User: What is the target, and where does the binder sit on it?

Expert: The target is a Knr4/Smi1-like domain-containing protein from Adhaeretor mobilis, possibly just one domain of it. The site combines loops, strands and a helical stretch, mixing small glycines and hydrophobic side chains with charged ones. All structures and outcomes here are computed, and none is measured.

User: The target sequence is MGLMGLKSTHVSKSAVYPSIPTQYKVFVNERGLFEGFTSGRPGYIRLWALENIMEFNADLSVDELAPGYIAFAGNGAGEVAAFDGTGAVFMLPMIGMEAQYADPIASSFSELAGRFKYSRRPSVVMRVWRQFKFLFHPLRK

The starting design, a 75-residue minibinder, is MKKILIKILSYIIRILELYEKKSGKKNKKHYPKLKKRFLKDTVEFFNSTSENDLENFKNYMERRLPRMEKYAKKK

How do they meet?

Expert: The binder has three helices. Helix 1 touches the target's Ala77 and Ile95, helix 2 runs from target Asp59 past Met94 to Arg46 and Glu35, and helix 3 reaches from target Phe37 across Glu79 to Tyr101. Each candidate is compared with the baseline, the best design so far.

User: What does Asp53Gln + Lys74Arg do, in helix 3 and the tail beyond it?

Expert: The pair is expected to enhance affinity greatly, and it becomes the baseline. The partners are unchanged: binder residue 53 rests on target Phe37, and residue 74 on target Tyr101. A neutral amide and a flat guanidinium group may suit aromatic rings better, but neither swap can be credited separately.

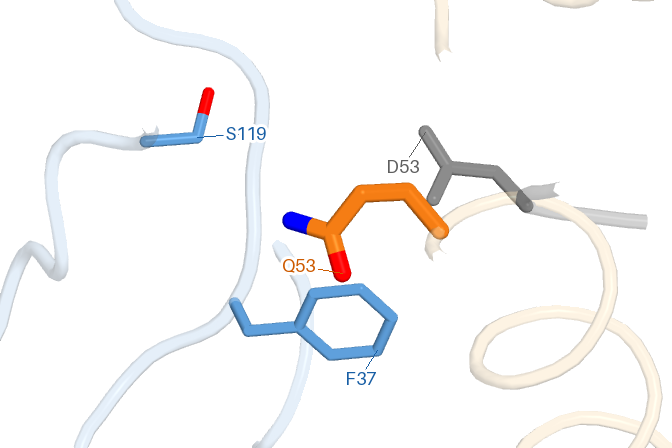
Asp53Gln near target Phe37 and Ser119, with the old side chain gray, the new one orange and target residues blue. Here and below, any dashes link polar atoms that lie close in one sampled model; the text goes by what most predictions agree on, which may be fewer bonds.

User: And Gln53Val at that same position?

Expert: It ranks far lower. Gln53 lies against target Phe37, whereas with valine no reliable bound arrangement emerges. A short, branched side chain may reach the ring poorly or weaken helix 3.

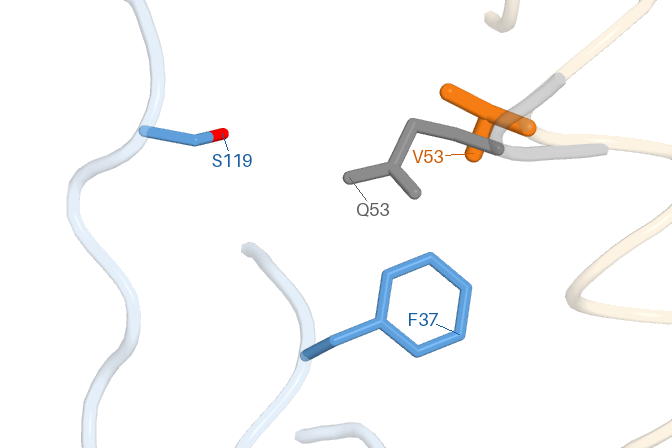
Gln53Val beside target Phe37 and Ser119.

User: How does Ile15Glu fare in helix 1?

Expert: This candidate is much less likely to bind, by the model. Ile15 packs against target Ala77, and the glutamate version cannot be placed with confidence. A charge is probably costly in this nonpolar spot.

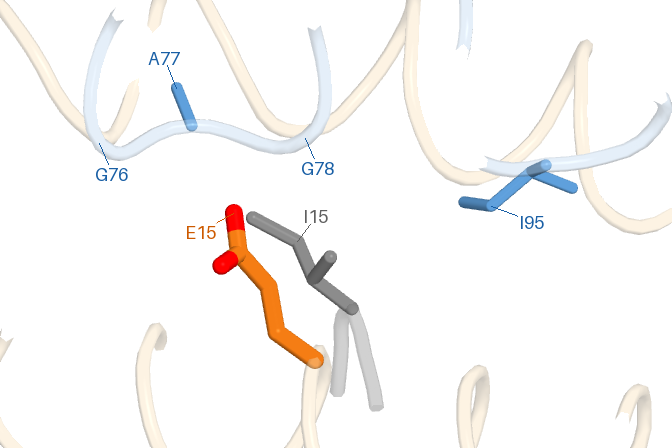
Ile15Glu near target Gly76, Ala77, Gly78 and Ile95.

User: What about Phe45Arg in helix 2?

Expert: It ranks higher and is carried forward. Phe45 lies on target Glu35 and Tyr44. Arginine keeps Tyr44, adds Gly76 and hydrogen bonds to the backbone of Asn75. The binder's Asp41 and Thr42 also gain hydrogen bonds to the target's Gly76 backbone, and Asp41 meets Met94. These polar links to the loop plausibly outweigh the packing lost by binder Ile15, Gln53 and Phe57.

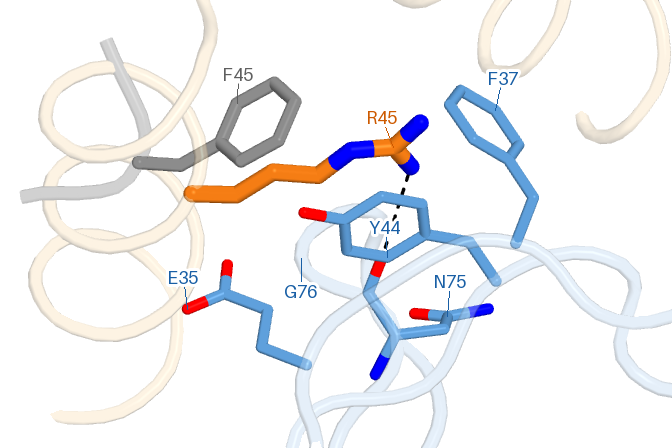
Phe45Arg among target Glu35, Tyr44, Asn75 and Gly76.

User: What comes of Asn47Lys + Tyr71Arg, in helices 2 and 3?

Expert: Together they are expected to reduce affinity. Binder residue 47 only grazes the target in either form. Arg71 keeps the tyrosine's contact with target Pro93 and adds Tyr101, but salt bridges disappear elsewhere, from binder Glu44 to target Arg46 and from binder Arg67 to target Asp103. Those losses may matter, though the responsible swap is unclear.

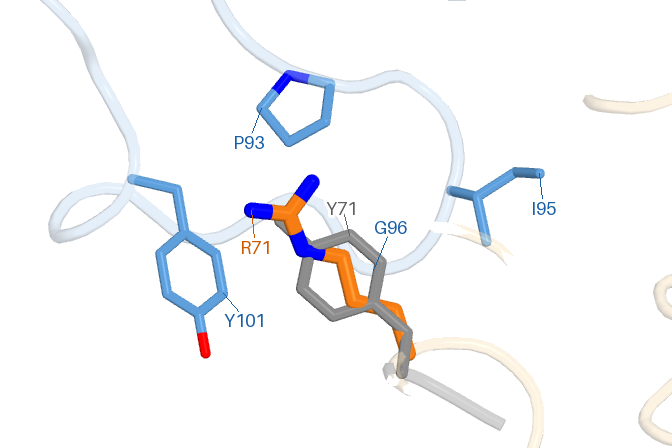
Tyr71Arg beside target Pro93, Ile95 and Tyr101.

User: What happens with Glu44Phe in helix 2?

Expert: The candidate ranks below the baseline. Glu44 forms a salt bridge with target Arg46. Phenylalanine still packs there and its backbone hydrogen bonds to target Tyr44, but the charge pair is gone. The binder also shifts, losing packing on target Leu60 and Ser61, so the cost may extend beyond the bridge.

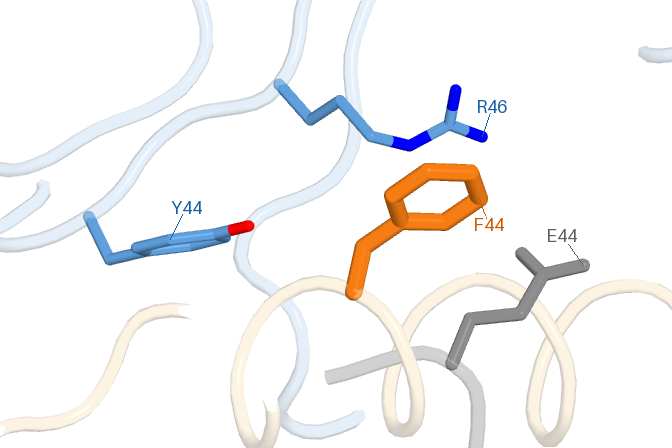
Glu44Phe with target Tyr44 and Arg46.

User: And Ser48Ile, a turn further along?

Expert: A large drop in affinity is expected. Ser48 hydrogen bonds to target Glu35, while the isoleucine variant finds no convincing position on the target. It lacks the hydroxyl, and its bulk may crowd the carboxylate.

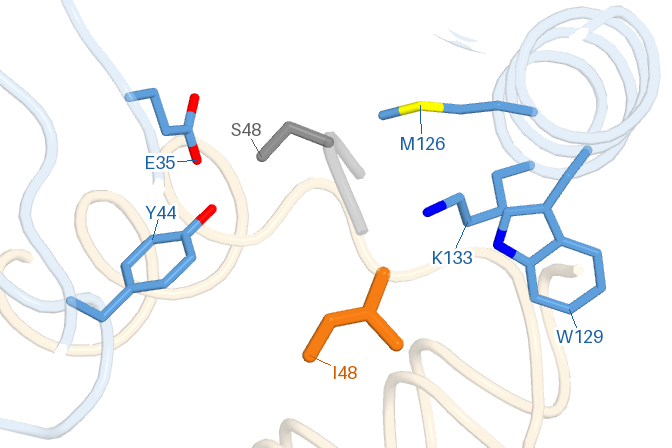
Ser48Ile near target Glu35, Tyr44 and Trp129.

User: How does Lys33Ile compare, earlier in helix 2?

Expert: Binding is less likely, by the model. Both side chains lie against target Asp59, but isoleucine offers that acid no positive charge. The binder's Phe38 and Asp41 also lose touch with target Met94, which may add to the cost.

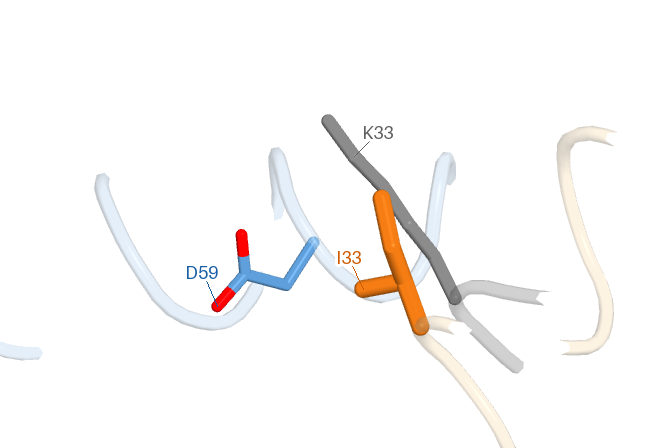
Lys33Ile next to target Asp59.

User: What does Tyr71Trp + Arg74Leu do near the binder's C-terminus?

Expert: It ranks much lower. Tryptophan spreads from target Pro93 onto Ile95, Gly96 and Tyr101, while leucine gives up the arginine's contact with Tyr101 and finds no lasting partner. Losing Arg74 could be the problem, but so could the larger ring. Its wider footprint does not carry the pair.

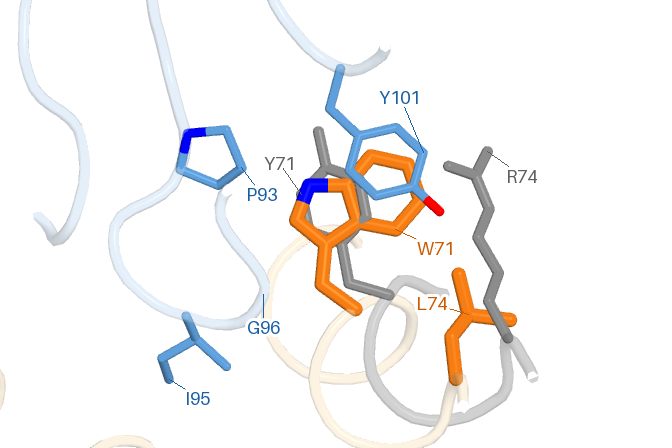
Tyr71Trp + Arg74Leu near target Pro93, Ile95, Gly96 and Tyr101.

User: What about Asp41Thr, in the middle of helix 2?

Expert: This swap is expected to reduce affinity sharply. Asp41 hydrogen bonds to the backbone of target Gly76 and packs on Met94, and with threonine the placement becomes uncertain. The branched, neutral side chain probably cannot reproduce the carboxylate's fit against the loop.

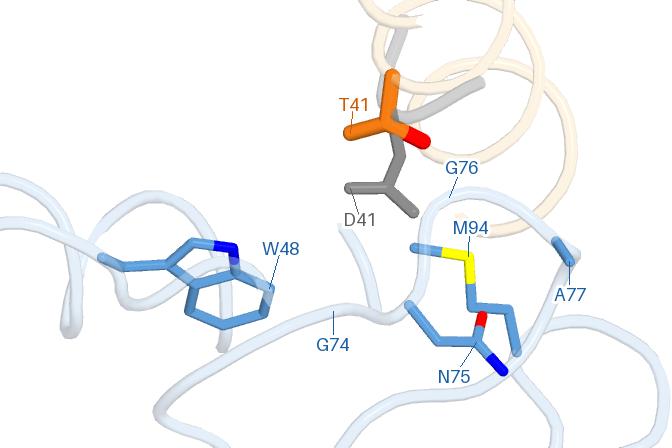
Asp41Thr beside target Asn75, Gly76 and Met94.

User: Glu44Asp keeps the charge. How does it rank?

Expert: It ranks lower. Aspartate retains both the packing and the salt bridge with target Arg46, so the contacts do not explain the decline. One possibility is that aspartate favors a helix less than glutamate does.

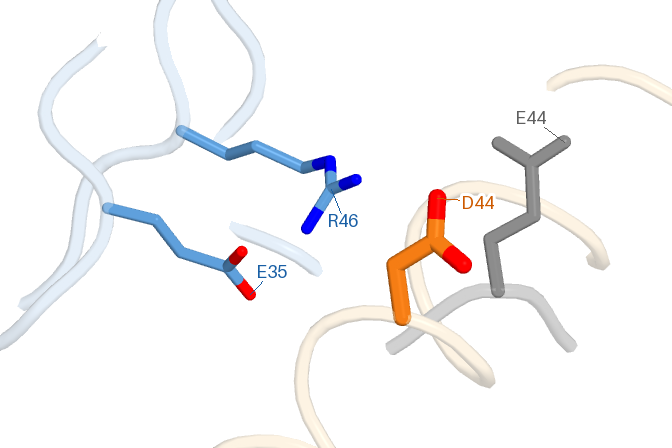
Glu44Asp with target Glu35 and Arg46.

User: And Thr42Tyr, also in helix 2?

Expert: The model makes this candidate less likely to bind. Thr42 hydrogen bonds to the backbone of target Gly76, whereas tyrosine holds no consistent contact. The binder moves, and its Asp41 loses the bond to Gly76 too. The ring seems too large here, and renewed packing by binder Ile15 and Phe57 does not compensate.

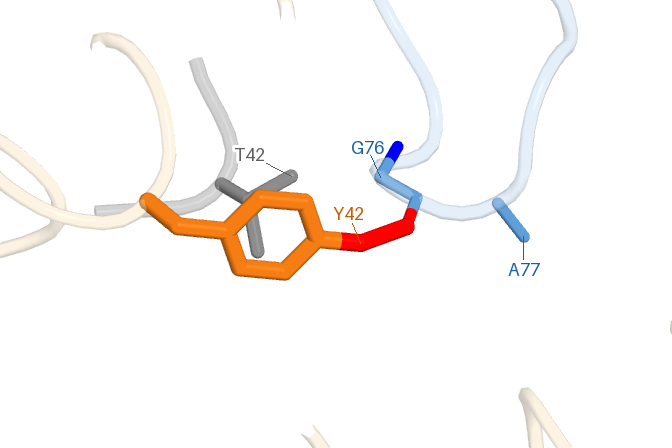
Thr42Tyr near target Gly76 and Ala77.

User: What does leucine do at position 33, in Lys33Leu?

Expert: It falls far below the baseline in rank. Leucine still touches target Asp59, though the binder shifts. As with isoleucine, removing a positive charge beside an acid is a plausible cause, but the contacts leave the larger penalty unexplained.

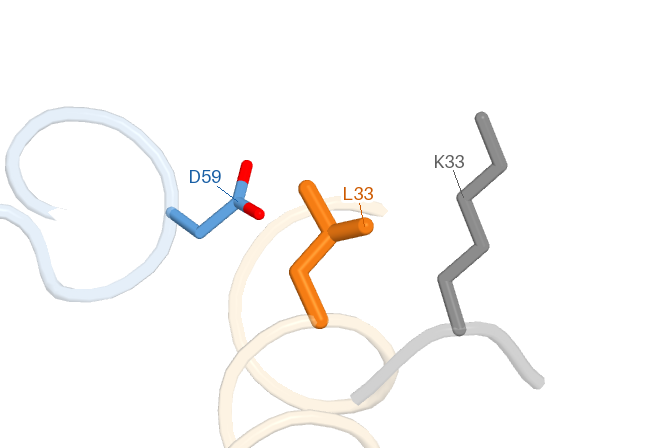
Lys33Leu next to target Asp59.

User: How about Phe38Ser + Asp41Asn in helix 2?

Expert: The pair is far less likely to bind, by the model. In the baseline, Phe38 covers target Gly78 and Met94 while Asp41 bonds to the Gly76 backbone. The variant has no dependable docked structure. It removes a large hydrophobic group and a charge together, and either could be responsible.

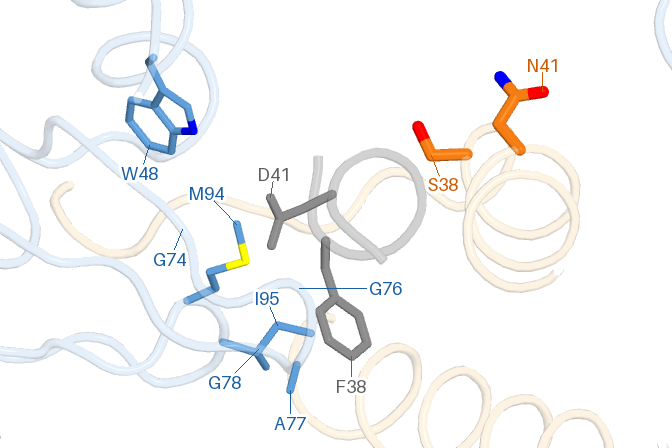
Phe38Ser + Asp41Asn near target Gly76, Gly78, Met94 and Ile95.

User: What is the outcome of Leu18Thr in helix 1?

Expert: It is expected to enhance affinity and becomes the baseline. Neither side chain holds a steady contact with the target, so the effect appears indirect. The binder shifts, bringing its Ile15 onto target Ile95 and its Leu34 onto Met94 and Ile95, while its Met68 leaves target Glu79. A smaller residue may let the helices settle more closely over that hydrophobic patch.

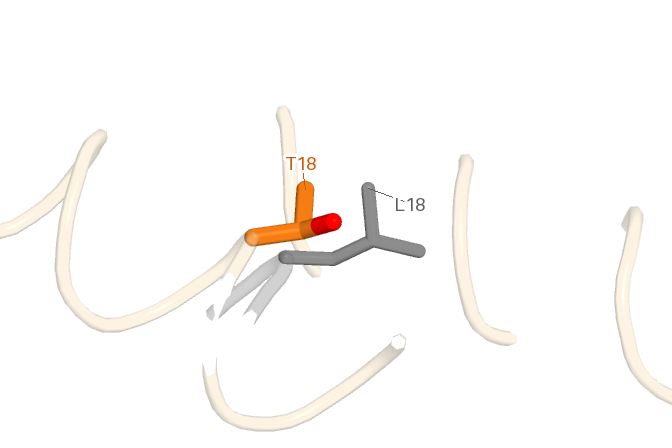
Leu18Thr, with no target residue close enough to be drawn.

User: And its neighbor, Tyr19Leu?

Expert: The rank is essentially unchanged, so Tyr19 stays. Leucine packs on target Ile95 just as tyrosine does, suggesting that nonpolar bulk is enough. The binder shifts: its Asp41 gains a salt bridge with target Arg46 and its Tyr71 gains packing, while its Ile15 and Leu34 leave Ile95 and its Thr42 loses the Gly76 bond. These changes may cancel.

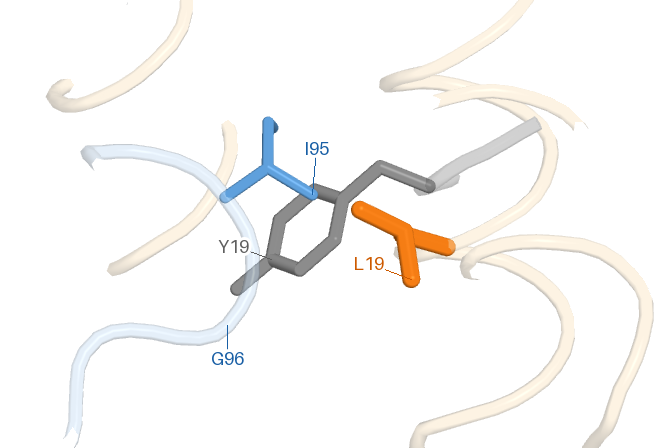
Tyr19Leu beside target Ile95 and Gly96.

User: What does Glu44Phe do now that Thr18 is present?

Expert: This time it ranks about level, and the baseline stays. Phenylalanine again packs on target Arg46 without a salt bridge, but the binder shifts and its Asp41 pairs with that arginine instead. This may offset the loss and explain why the same swap fares differently in the two backgrounds.

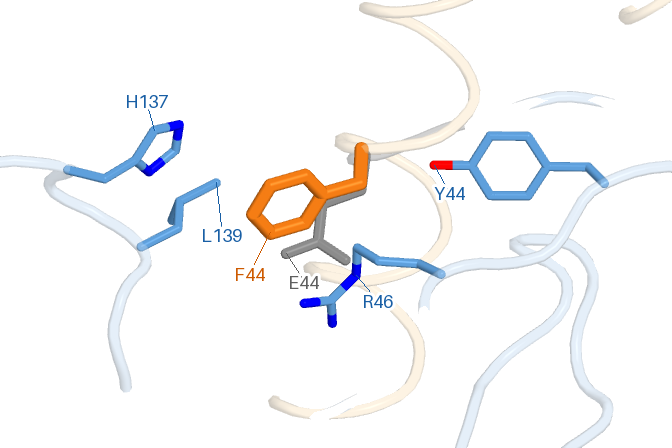
Glu44Phe near target Tyr44, Arg46, His137 and Leu139.

User: What if it is combined with a helix 1 swap, as Lys22Ile + Glu44Phe?

Expert: Expected affinity is then greatly reduced. Binder residue 22 has no regular target partner before or after. Phe44 packs on target Arg46 and makes a backbone hydrogen bond to Tyr44, and binder Asp41 again takes over the salt bridge. Since Glu44Phe alone is neutral here, Lys22Ile is implicated, at least in this combination, though the contacts offer no clear reason.

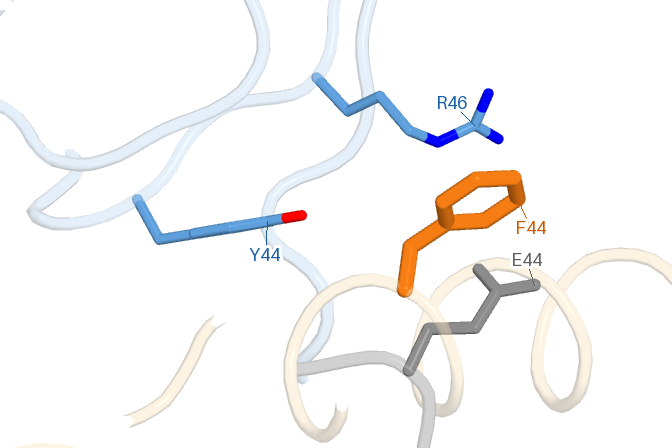
Glu44Phe, from the paired swap, with target Tyr44 and Arg46.

User: And Lys33Arg + Glu44Phe?

Expert: That combination ranks lower. Arg33 adds a salt bridge to the lysine's packing on target Asp59, while Phe44 loses the bridge to target Arg46 and gains a backbone bond to Tyr44. The binder shifts, losing contacts from its Ile15 to target Ile95, its Tyr71 to Pro93 and its Arg74 to Tyr101. Given the neutral result for Glu44Phe alone, arginine seems a poorer fit than lysine in this pairing, despite the shared charge.

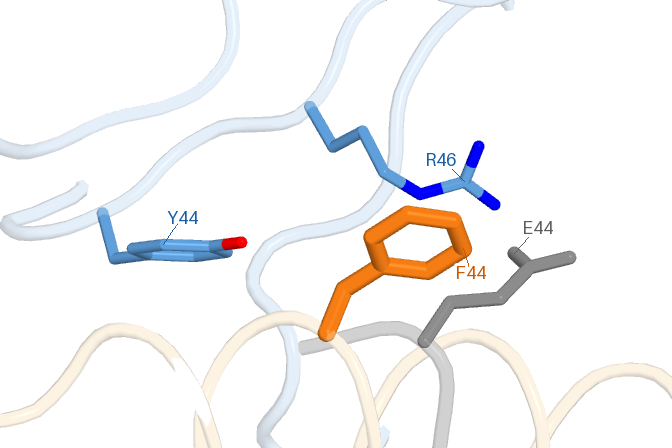
Glu44Phe, as paired with Lys33Arg, beside target Tyr44 and Arg46.

User: Which design comes out best overall?

Expert: The one carrying Leu18Thr + Phe45Arg + Asp53Gln + Lys74Arg. It ranks far above the start, and its interface is predicted with confidence.

Its sequence is MKKILIKILSYIIRILETYEKKSGKKNKKHYPKLKKRFLKDTVERFNSTSENQLENFKNYMERRLPRMEKYAKRK

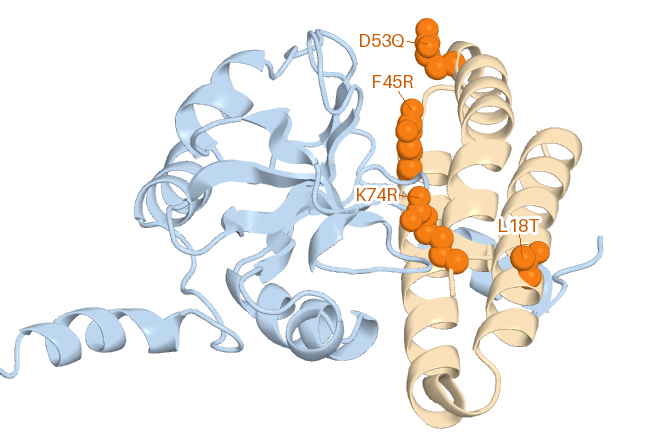
The whole final complex, with the target pale blue, the binder pale orange and side chains that differ from the start as orange spheres.

User: So what does this target want from a binder?

Expert: The predictions favor polar groups fitted to the target's loop backbone at Asn75 and Gly76, supplied by binder Asp41, Thr42 and Arg45. Beside them, the target's Met94 and Ile95 patch takes hydrophobic side chains from binder positions 15, 19, 34 and 38. Leucine serves as well as tyrosine at 19, and threonine at 18 seems to help indirectly. Binder Phe57, Tyr60 and Met61 cover target Gly76 and Ala77, though they are not tested by swaps.

Around the edge, the favored design matches charges: binder Lys33 and Arg37 face target Asp59, Glu44 faces Arg46, and Arg64 and Arg67 face Glu79 and Asp103. Binder Ser48 offers a small hydroxyl to target Glu35, and Tyr71 and Arg74 meet target Tyr101. Glutamine is preferred to valine at binder position 53, although its contact with target Phe37 does not persist.

The predictions argue against an acid at binder position 15, leucine or isoleucine at 33, threonine at 41, aspartate at 44, and bulky replacements at 42 or 48. They also favor judging the whole interface, since one added contact can come with losses elsewhere.